User: Which surface of the target does this antibody Fv cover? The target is a glutaredoxin domain-containing protein from unclassified Candidatus Peregrinibacteria.

Target sequence: MHTCLTMPTFDLYCFPHCVDCEMLKEELRRRKIPFSNHDVSSSAAELTSMKVLTEGIVHFPVLVVDKDTEHIRVAAGLEDAKWLL

Starting binder: VH: EVQLVESGGGLVQPGGSLRLSCAASGFTIGDYRMSWVRQAPGKGLEWVANIGALAGKTYYLDSLKGRFTISRDNAKNSLYLQMNSLRAEDTAVYYCARKGRNPKSGLDPWGQGTLVTVSS VL: DIQMTQSPSSLSASVGDRVTITCRASQGIGRFLAWYQQKPGKAPKLLLYAVDKLGSGVPSRFSGSGSGTDFTLTISSLQPEDFATYYCQQNLEATYTFGQGTKVEIK

Structure prediction before any mutation:
């Protein structure tokens, strides 16, 4: 098995006006970590996808590292998410 | 009371196939991540496969991909492990286990295990 | 893969001893660490999850510490029923890994 040389990917699941979500986005930007933002309030599909990844836990922000890989990591809540950075 | 009971183990020839079952009671199996974990005689624990809650994404130990398939049947409240192209090194006690709902939760409970012996 | 390395592989101890077992992850896993106890011929039993949270029915003499890569299981006063093999496990990734195990034997 070859180690992938690409950068990790970050997918953030949040909703508008979530204070902890904005704090995590600021930290990601401060560290210059690119991420994809998923607004679960505007998409039932995004909310469903998030719940599959968290296996039913709803605690924002949700940060997913290396989505769709064998090394996927999922954290729910600001403190756990910061550990993934 | 929450219980897991494995079955389907036995003696099988190299290259053969076997399907393990894990019957869950006291909880709805589709609401939890479920694991298979094996232990060769005299050896440590080795994780085999996970199936996620809800949509049921599956993950496998790299060396077992393509040979083993984890699945579940929510109507029967049961977890399965289909094992194909079995090899001597697959000889082990196979446990099913439930992951708690907290992302950091461990595996609780475990079944008592079912023995798979791959031998000529 | 996140590799989990336990130390020591085995130890001998007397009833009443304070026992410390360590577990090191090959990369940071935050607090996504569980400990299991296994007695011969039995299924493993969850001792601790999230580093320091006791599993159901687990006595308070078991405690855990650490974060990131270095973790410790402590038994404050070893009892006769604690002679067993102990495993750490990371559950940060969707693919789990266990440590090799630490056998705690009577001295």

Reply: It covers a helix end and the following loop, from Val52 to Ile57, a loop and strand beginning at Glu70, and the C-terminal helix bearing Asp80, Trp83 and Leu84. All structures and binding effects here are computed, not measured. H: and L: mark the binder's heavy and light chains, each numbered sequentially, and unprefixed residues belong to the target. Each variant is compared with the parent sequence, meaning the best design so far.

User: Would you expect H:R33G + H:R101Y to loosen the binder's hold on the target?

Reply: Yes, it is predicted to loosen. In the parent, H:Arg33 of CDR-H1 forms a salt bridge with Glu55, while H:Arg101 of CDR-H3 only grazes Ile57. The variant cannot be placed reliably on the target. Losing the charge pair is a plausible cause, but the two swaps are not separated.

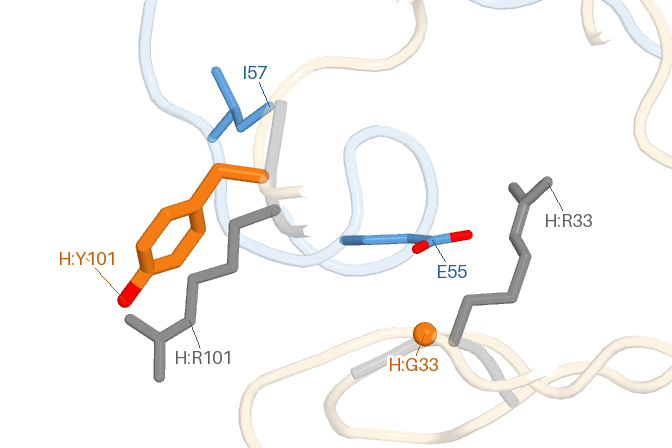
H:R33G + H:R101Y near Glu55 and Ile57, with old side chains gray, new ones orange and target residues blue. Throughout, dashed lines are the polar contacts of just the one model drawn; the text goes by what most predictions agree on, which may be fewer bonds.

User: Does the H:N102Y + H:P103L variant bind more tightly than the parent?

Reply: Yes, more tightly, by prediction. In CDR-H3, H:Asn102 has no steady contact and H:Pro103 rests against Ile57. The new tyrosine brushes Ile57, while the leucine reaches Ile57, Ala75 and Ala76. Wider coverage of this hydrophobic patch probably helps, though the credit belongs to the pair. Both swaps enter the parent sequence.

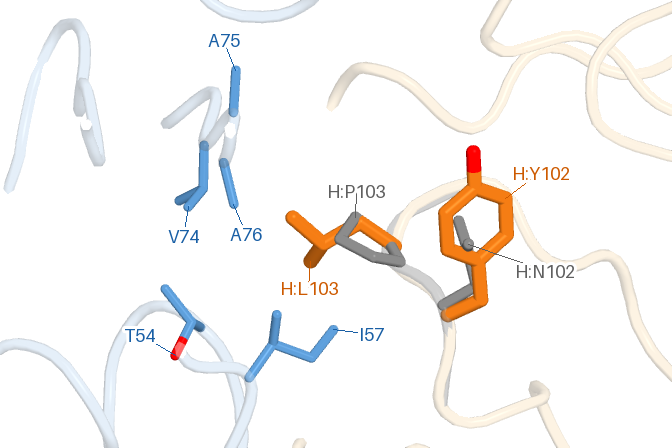
H:N102Y + H:P103L beside Thr54, Ile57, Val74, Ala75 and Ala76.

User: Is H:R33K + L:L92K expected to increase affinity?

Reply: No, a large decrease is expected, and the binding geometry becomes uncertain. Lysine keeps the charge of H:Arg33 but lacks its forked guanidinium tip for gripping Glu55. In CDR-L3, L:Leu92 lies against Arg73 and Leu84, so lysine there would bring a positive charge near another. Either swap could be responsible.

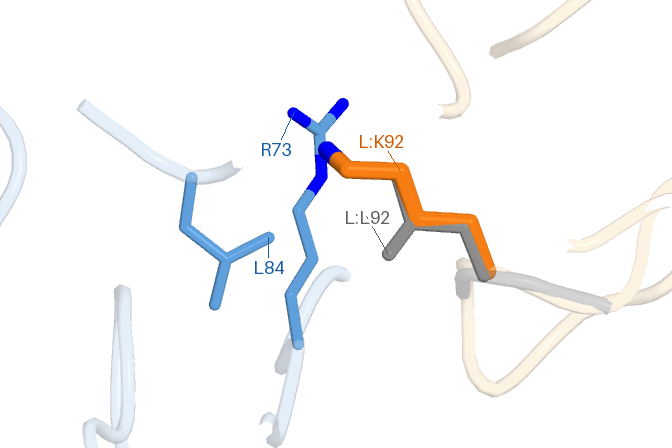
L:L92K near Arg73 and Leu84, with the variant laid onto the parent's pose.

User: Is the H:A53L variant a poorer binder than the parent?

Reply: Yes, a much poorer one in the predictions. H:Ala53 of CDR-H2 sits against Glu55, and with leucine no dependable arrangement emerges. The likely reading is that this spot has too little room for a large, branched side chain.

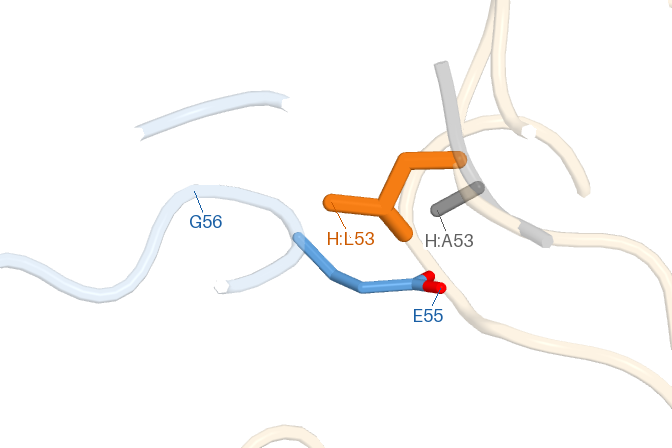
H:A53L next to Glu55 and Gly56.

User: Should I expect L:T95I to leave binding intact, or change it?

Reply: Leave it intact, as modelled. In the current parent, L:Thr95 of CDR-L3 only skims Glu70. Isoleucine makes fuller contact, and H:Leu103 picks up Val74, without a net benefit. A hydrophobic group may have little to gain beside a charged loop residue. Threonine stays.

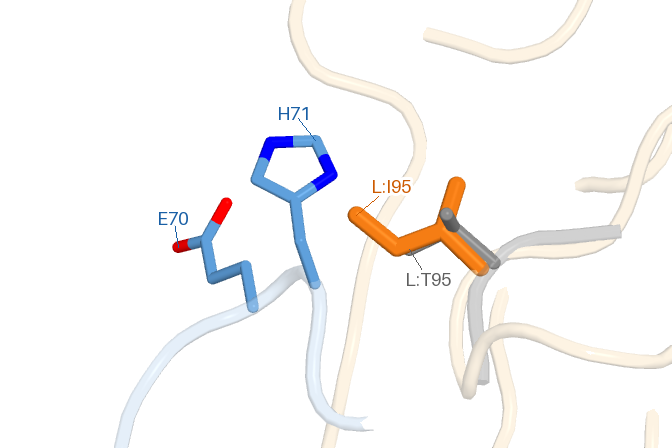
L:T95I alongside Glu70 and His71.

User: If you tried L:G30Y, what outcome would you anticipate?

Reply: A steep predicted decline. L:Gly30 of CDR-L1 is in faint contact with Trp83. Tyrosine could in principle stack on that ring, but the variant has no trustworthy placement. The loop may need glycine's small size or its backbone freedom.

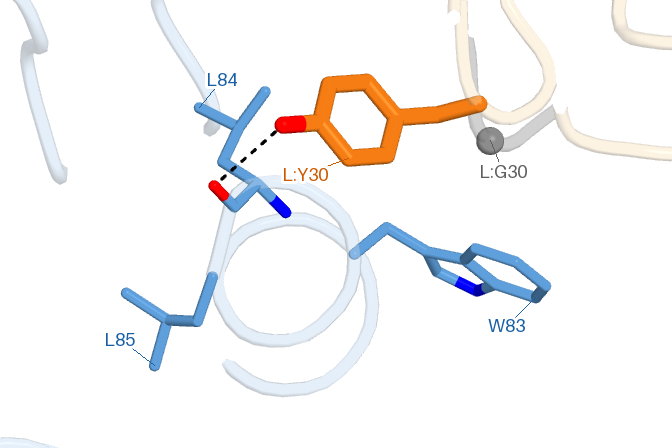
L:G30Y near Trp83, Leu84 and Leu85.

User: Would you expect H:G52L to loosen the hold?

Reply: No, it is predicted to tighten it greatly. H:Gly52 of CDR-H2 hardly reaches Glu55, whereas leucine lies against it. The backbone of H:Ala53 also gains a hydrogen bond to Glu55, and H:Leu103 adds Val74. Leucine seems to fill a gap and steady the glutamate among its polar partners. The swap is carried forward.

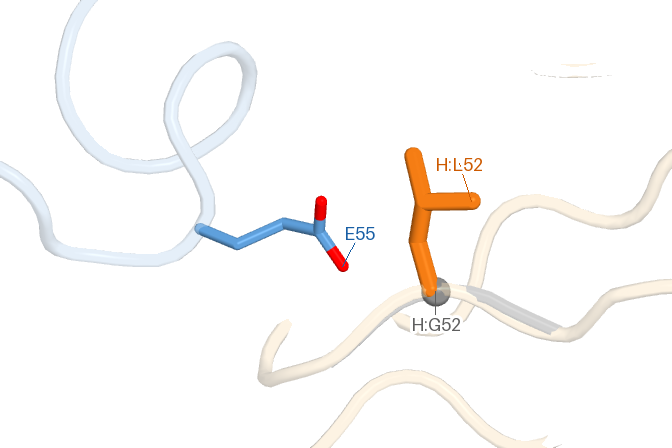
H:G52L beside Glu55.

User: Does the H:L103F variant bind more tightly than this new parent?

Reply: No, it is computed to bind less tightly. H:Leu103 covers Ile57, Val74, Ala75 and Ala76. Phenylalanine keeps all but Ala76, and neighbouring H:Lys104 stops resting against Asp80. Hydrogen bonds appear from L:Ala94 and L:Thr95 to the backbone of Ile72 and Glu70, but do not compensate. The flat ring apparently fits this patch less well than leucine.

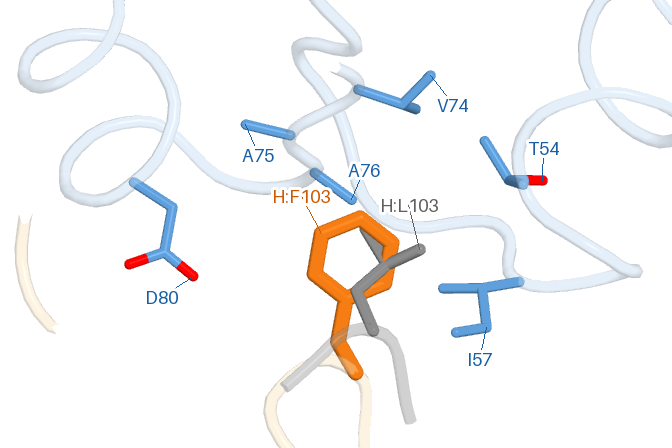
H:L103F among Thr54, Ile57, Val74, Ala75, Ala76 and Asp80.

User: Is L:L92R expected to increase affinity?

Reply: No, a sharp decrease is expected. Arginine still contacts Arg73 and Leu84, as leucine does, but puts its positive charge close to that of Arg73. That target residue loses its hydrogen bond with L:Gln27 and its salt bridge with L:Glu93. Repulsion probably disrupts these links, outweighing a new contact between L:Arg31 and Trp83.

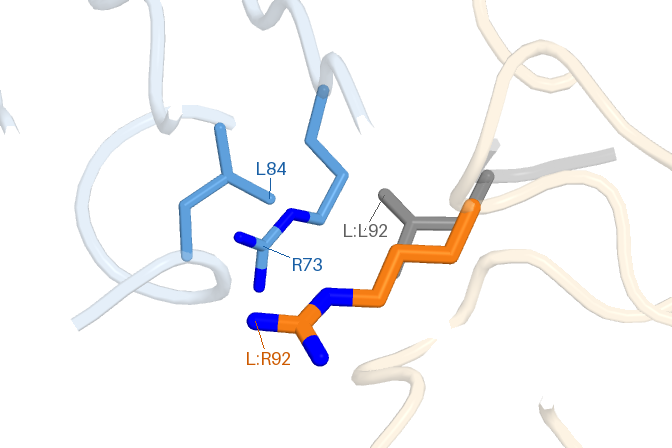
L:L92R against Arg73 and Leu84.

User: Is the L:A94R variant a poorer binder than the parent?

Reply: No, it is predicted to be a better one. L:Ala94 of CDR-L3 makes only slight contact with Ile72. Arginine lies along Ile72 and hydrogen-bonds to the backbone of Leu53. Its long stem and hydrogen-donating tip likely suit a spot with both a hydrophobic side chain and an available carbonyl. It joins the parent sequence.

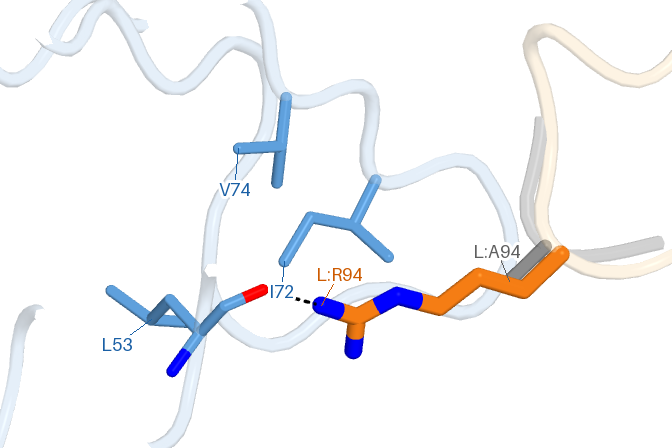
L:A94R with Leu53, Ile72 and Val74.

User: Should I expect H:R33D to leave binding intact, or change it?

Reply: Change it, much for the worse, according to the predictions. Aspartate cannot keep the salt bridge from H:Arg33 to Glu55 and would set one acid facing another. The variant's position on the target is unresolved, so repulsion is an inference, but this single swap shows that the position matters.

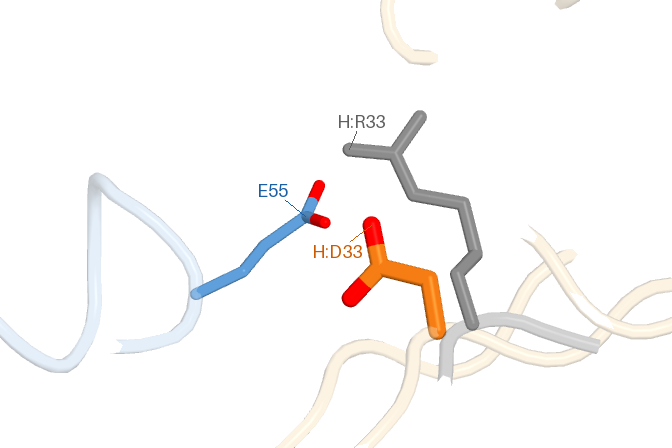
H:R33D near Glu55.

User: What outcome would you anticipate from H:L52G?

Reply: A large computed decline. Returning to glycine leaves only a glancing contact with Glu55, and the backbone hydrogen bond from H:Ala53 disappears. L:Arg94 gains a salt bridge to Glu55, yet this does not make up the loss. The reversal supports the idea that leucine helps seat the glutamate.

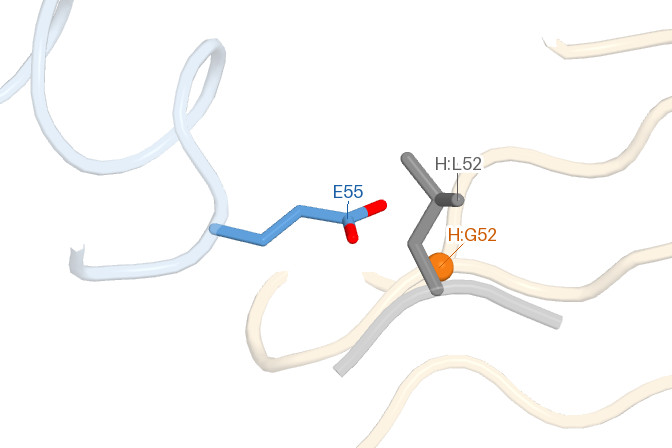
H:L52G beside Glu55.

User: Would you expect L:E93Q to loosen the hold?

Reply: No, the predicted hold is about the same. In this parent, L:Glu93 of CDR-L3 hydrogen-bonds to His71 and rests against His71 and Arg73. Glutamine merely brushes those two and Ile72, while L:Phe32 gains contact with Ala75. The negative charge seems dispensable here, but with nothing gained overall, glutamate stays.

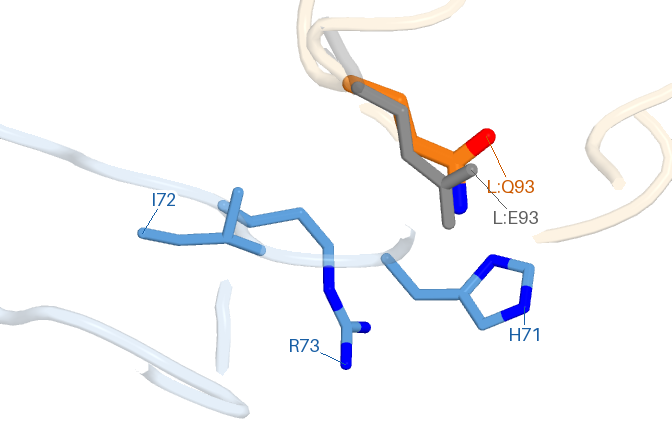
L:E93Q near His71, Ile72 and Arg73.

User: Does the L:R31P + L:F32Y variant bind more tightly than the parent?

Reply: No, about as tightly, in the modelling. In CDR-L1, proline meets Trp83 as L:Arg31 does. L:Phe32 grazes Val74, and tyrosine adds only light touches to Ala75 and Asp80, while L:Leu92 loses Leu84. These small shifts may be unimportant or may cancel. Neither swap is kept.

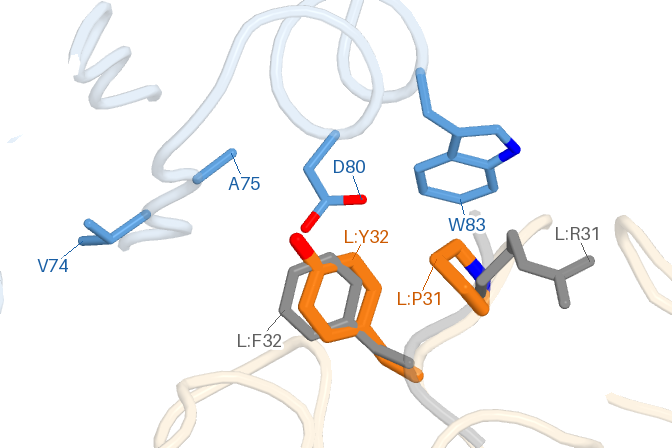
L:R31P + L:F32Y facing Val74, Ala75, Asp80 and Trp83.

User: Is L:L92E expected to increase affinity?

Reply: No, a decrease is expected. Glutamate keeps the contacts of L:Leu92 with Arg73 and Leu84 and even adds a salt bridge to Arg73. Presumably that bridge does not repay the cost of stripping water from a carboxylate and placing it beside hydrophobic Leu84.

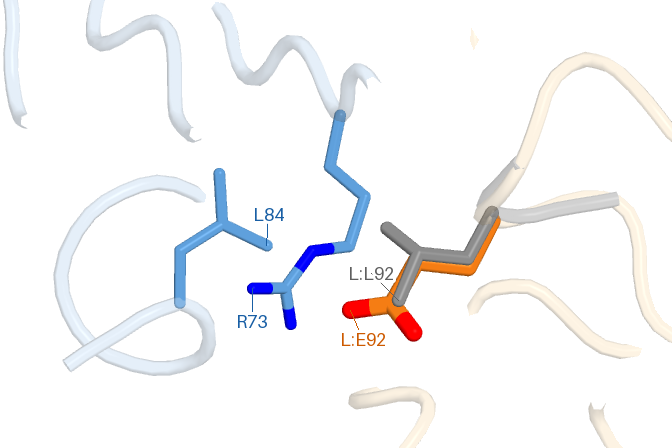
L:L92E against Arg73 and Leu84.

User: Is the L:L92F variant a poorer binder than the parent?

Reply: Yes, it is predicted to be poorer. Phenylalanine touches Arg73 and Leu84 just as leucine does, so the contacts do not explain the drop. Taken with the charged swaps, it suggests that shape matters here as well as hydrophobicity.

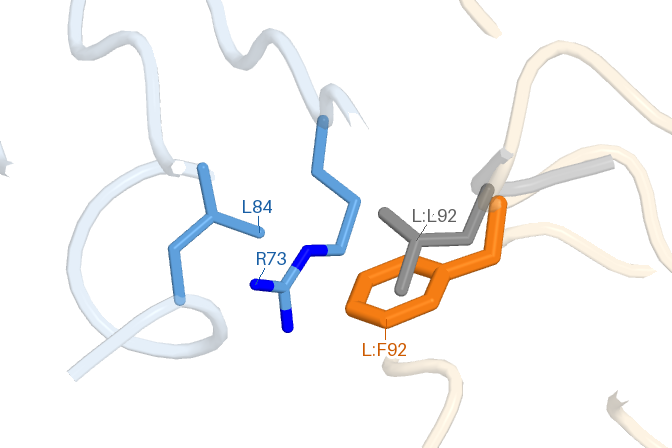
L:L92F against Arg73 and Leu84.

User: Should I expect H:R33Y to leave binding intact, or change it?

Reply: Change it, with a large predicted loss. Tyrosine offers bulk and a hydroxyl but cannot replace the salt bridge between H:Arg33 and Glu55. As with every other variant at this position, the binder has no well-defined placement, which suggests that arginine itself is needed.

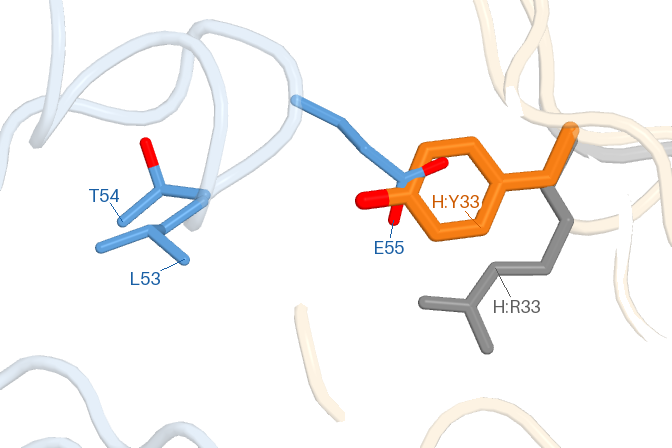
H:R33Y near Leu53, Thr54 and Glu55, with the variant laid onto the parent's pose.

User: Which design comes out best overall?

Reply: The one carrying H:G52L + H:N102Y + H:P103L + L:A94R. It is predicted to bind far better than the starting design, and its interface is modelled with confidence.

Final binder: VH: EVQLVESGGGLVQPGGSLRLSCAASGFTIGDYRMSWVRQAPGKGLEWVANILALAGKTYYLDSLKGRFTISRDNAKNSLYLQMNSLRAEDTAVYYCARKGRYLKSGLDPWGQGTLVTVSS VL: DIQMTQSPSSLSASVGDRVTITCRASQGIGRFLAWYQQKPGKAPKLLLYAVDKLGSGVPSRFSGSGSGTDFTLTISSLQPEDFATYYCQQNLERTYTFGQGTKVEIK

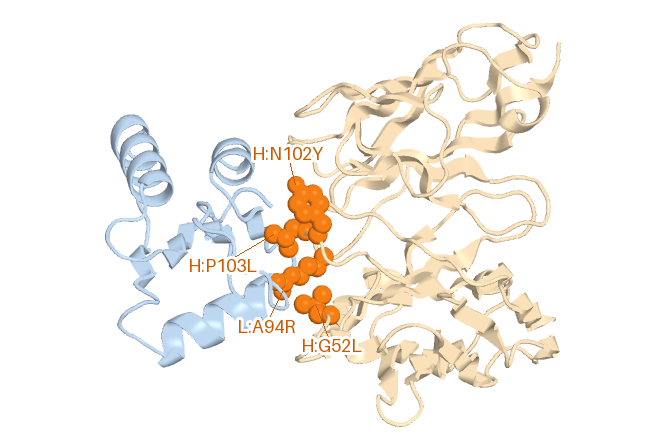
The whole final complex, with the target pale blue, the binder pale orange and side chains that differ from the start as orange spheres.

User: What does this target want from a binder?

Reply: Above all, the predictions favor a close fit around Glu55: arginine at H:33 for the salt bridge, leucine at H:52 for filling space, and a small alanine at H:53, whose backbone supplies a hydrogen bond.

On the hydrophobic surfaces they favor leucine, at H:103 over Ile57 and Val74 to Ala76, and at L:92 between Arg73 and Leu84. H:Tyr102 accompanies the first, though its own contribution is unknown. Arginine at L:94 links Ile72 with the Leu53 backbone. H:Lys65 and H:Lys104 pair with Glu70 and Asp80, but neither is tested by a swap. L:31, L:32, L:93 and L:95 tolerate the changes tried.

The predictions argue against replacing H:Arg33, shrinking H:52 to glycine, adding bulk at H:53 or L:30, and putting phenylalanine at H:103 or L:92. They also disfavor charge at L:92, especially a positive one next to Arg73.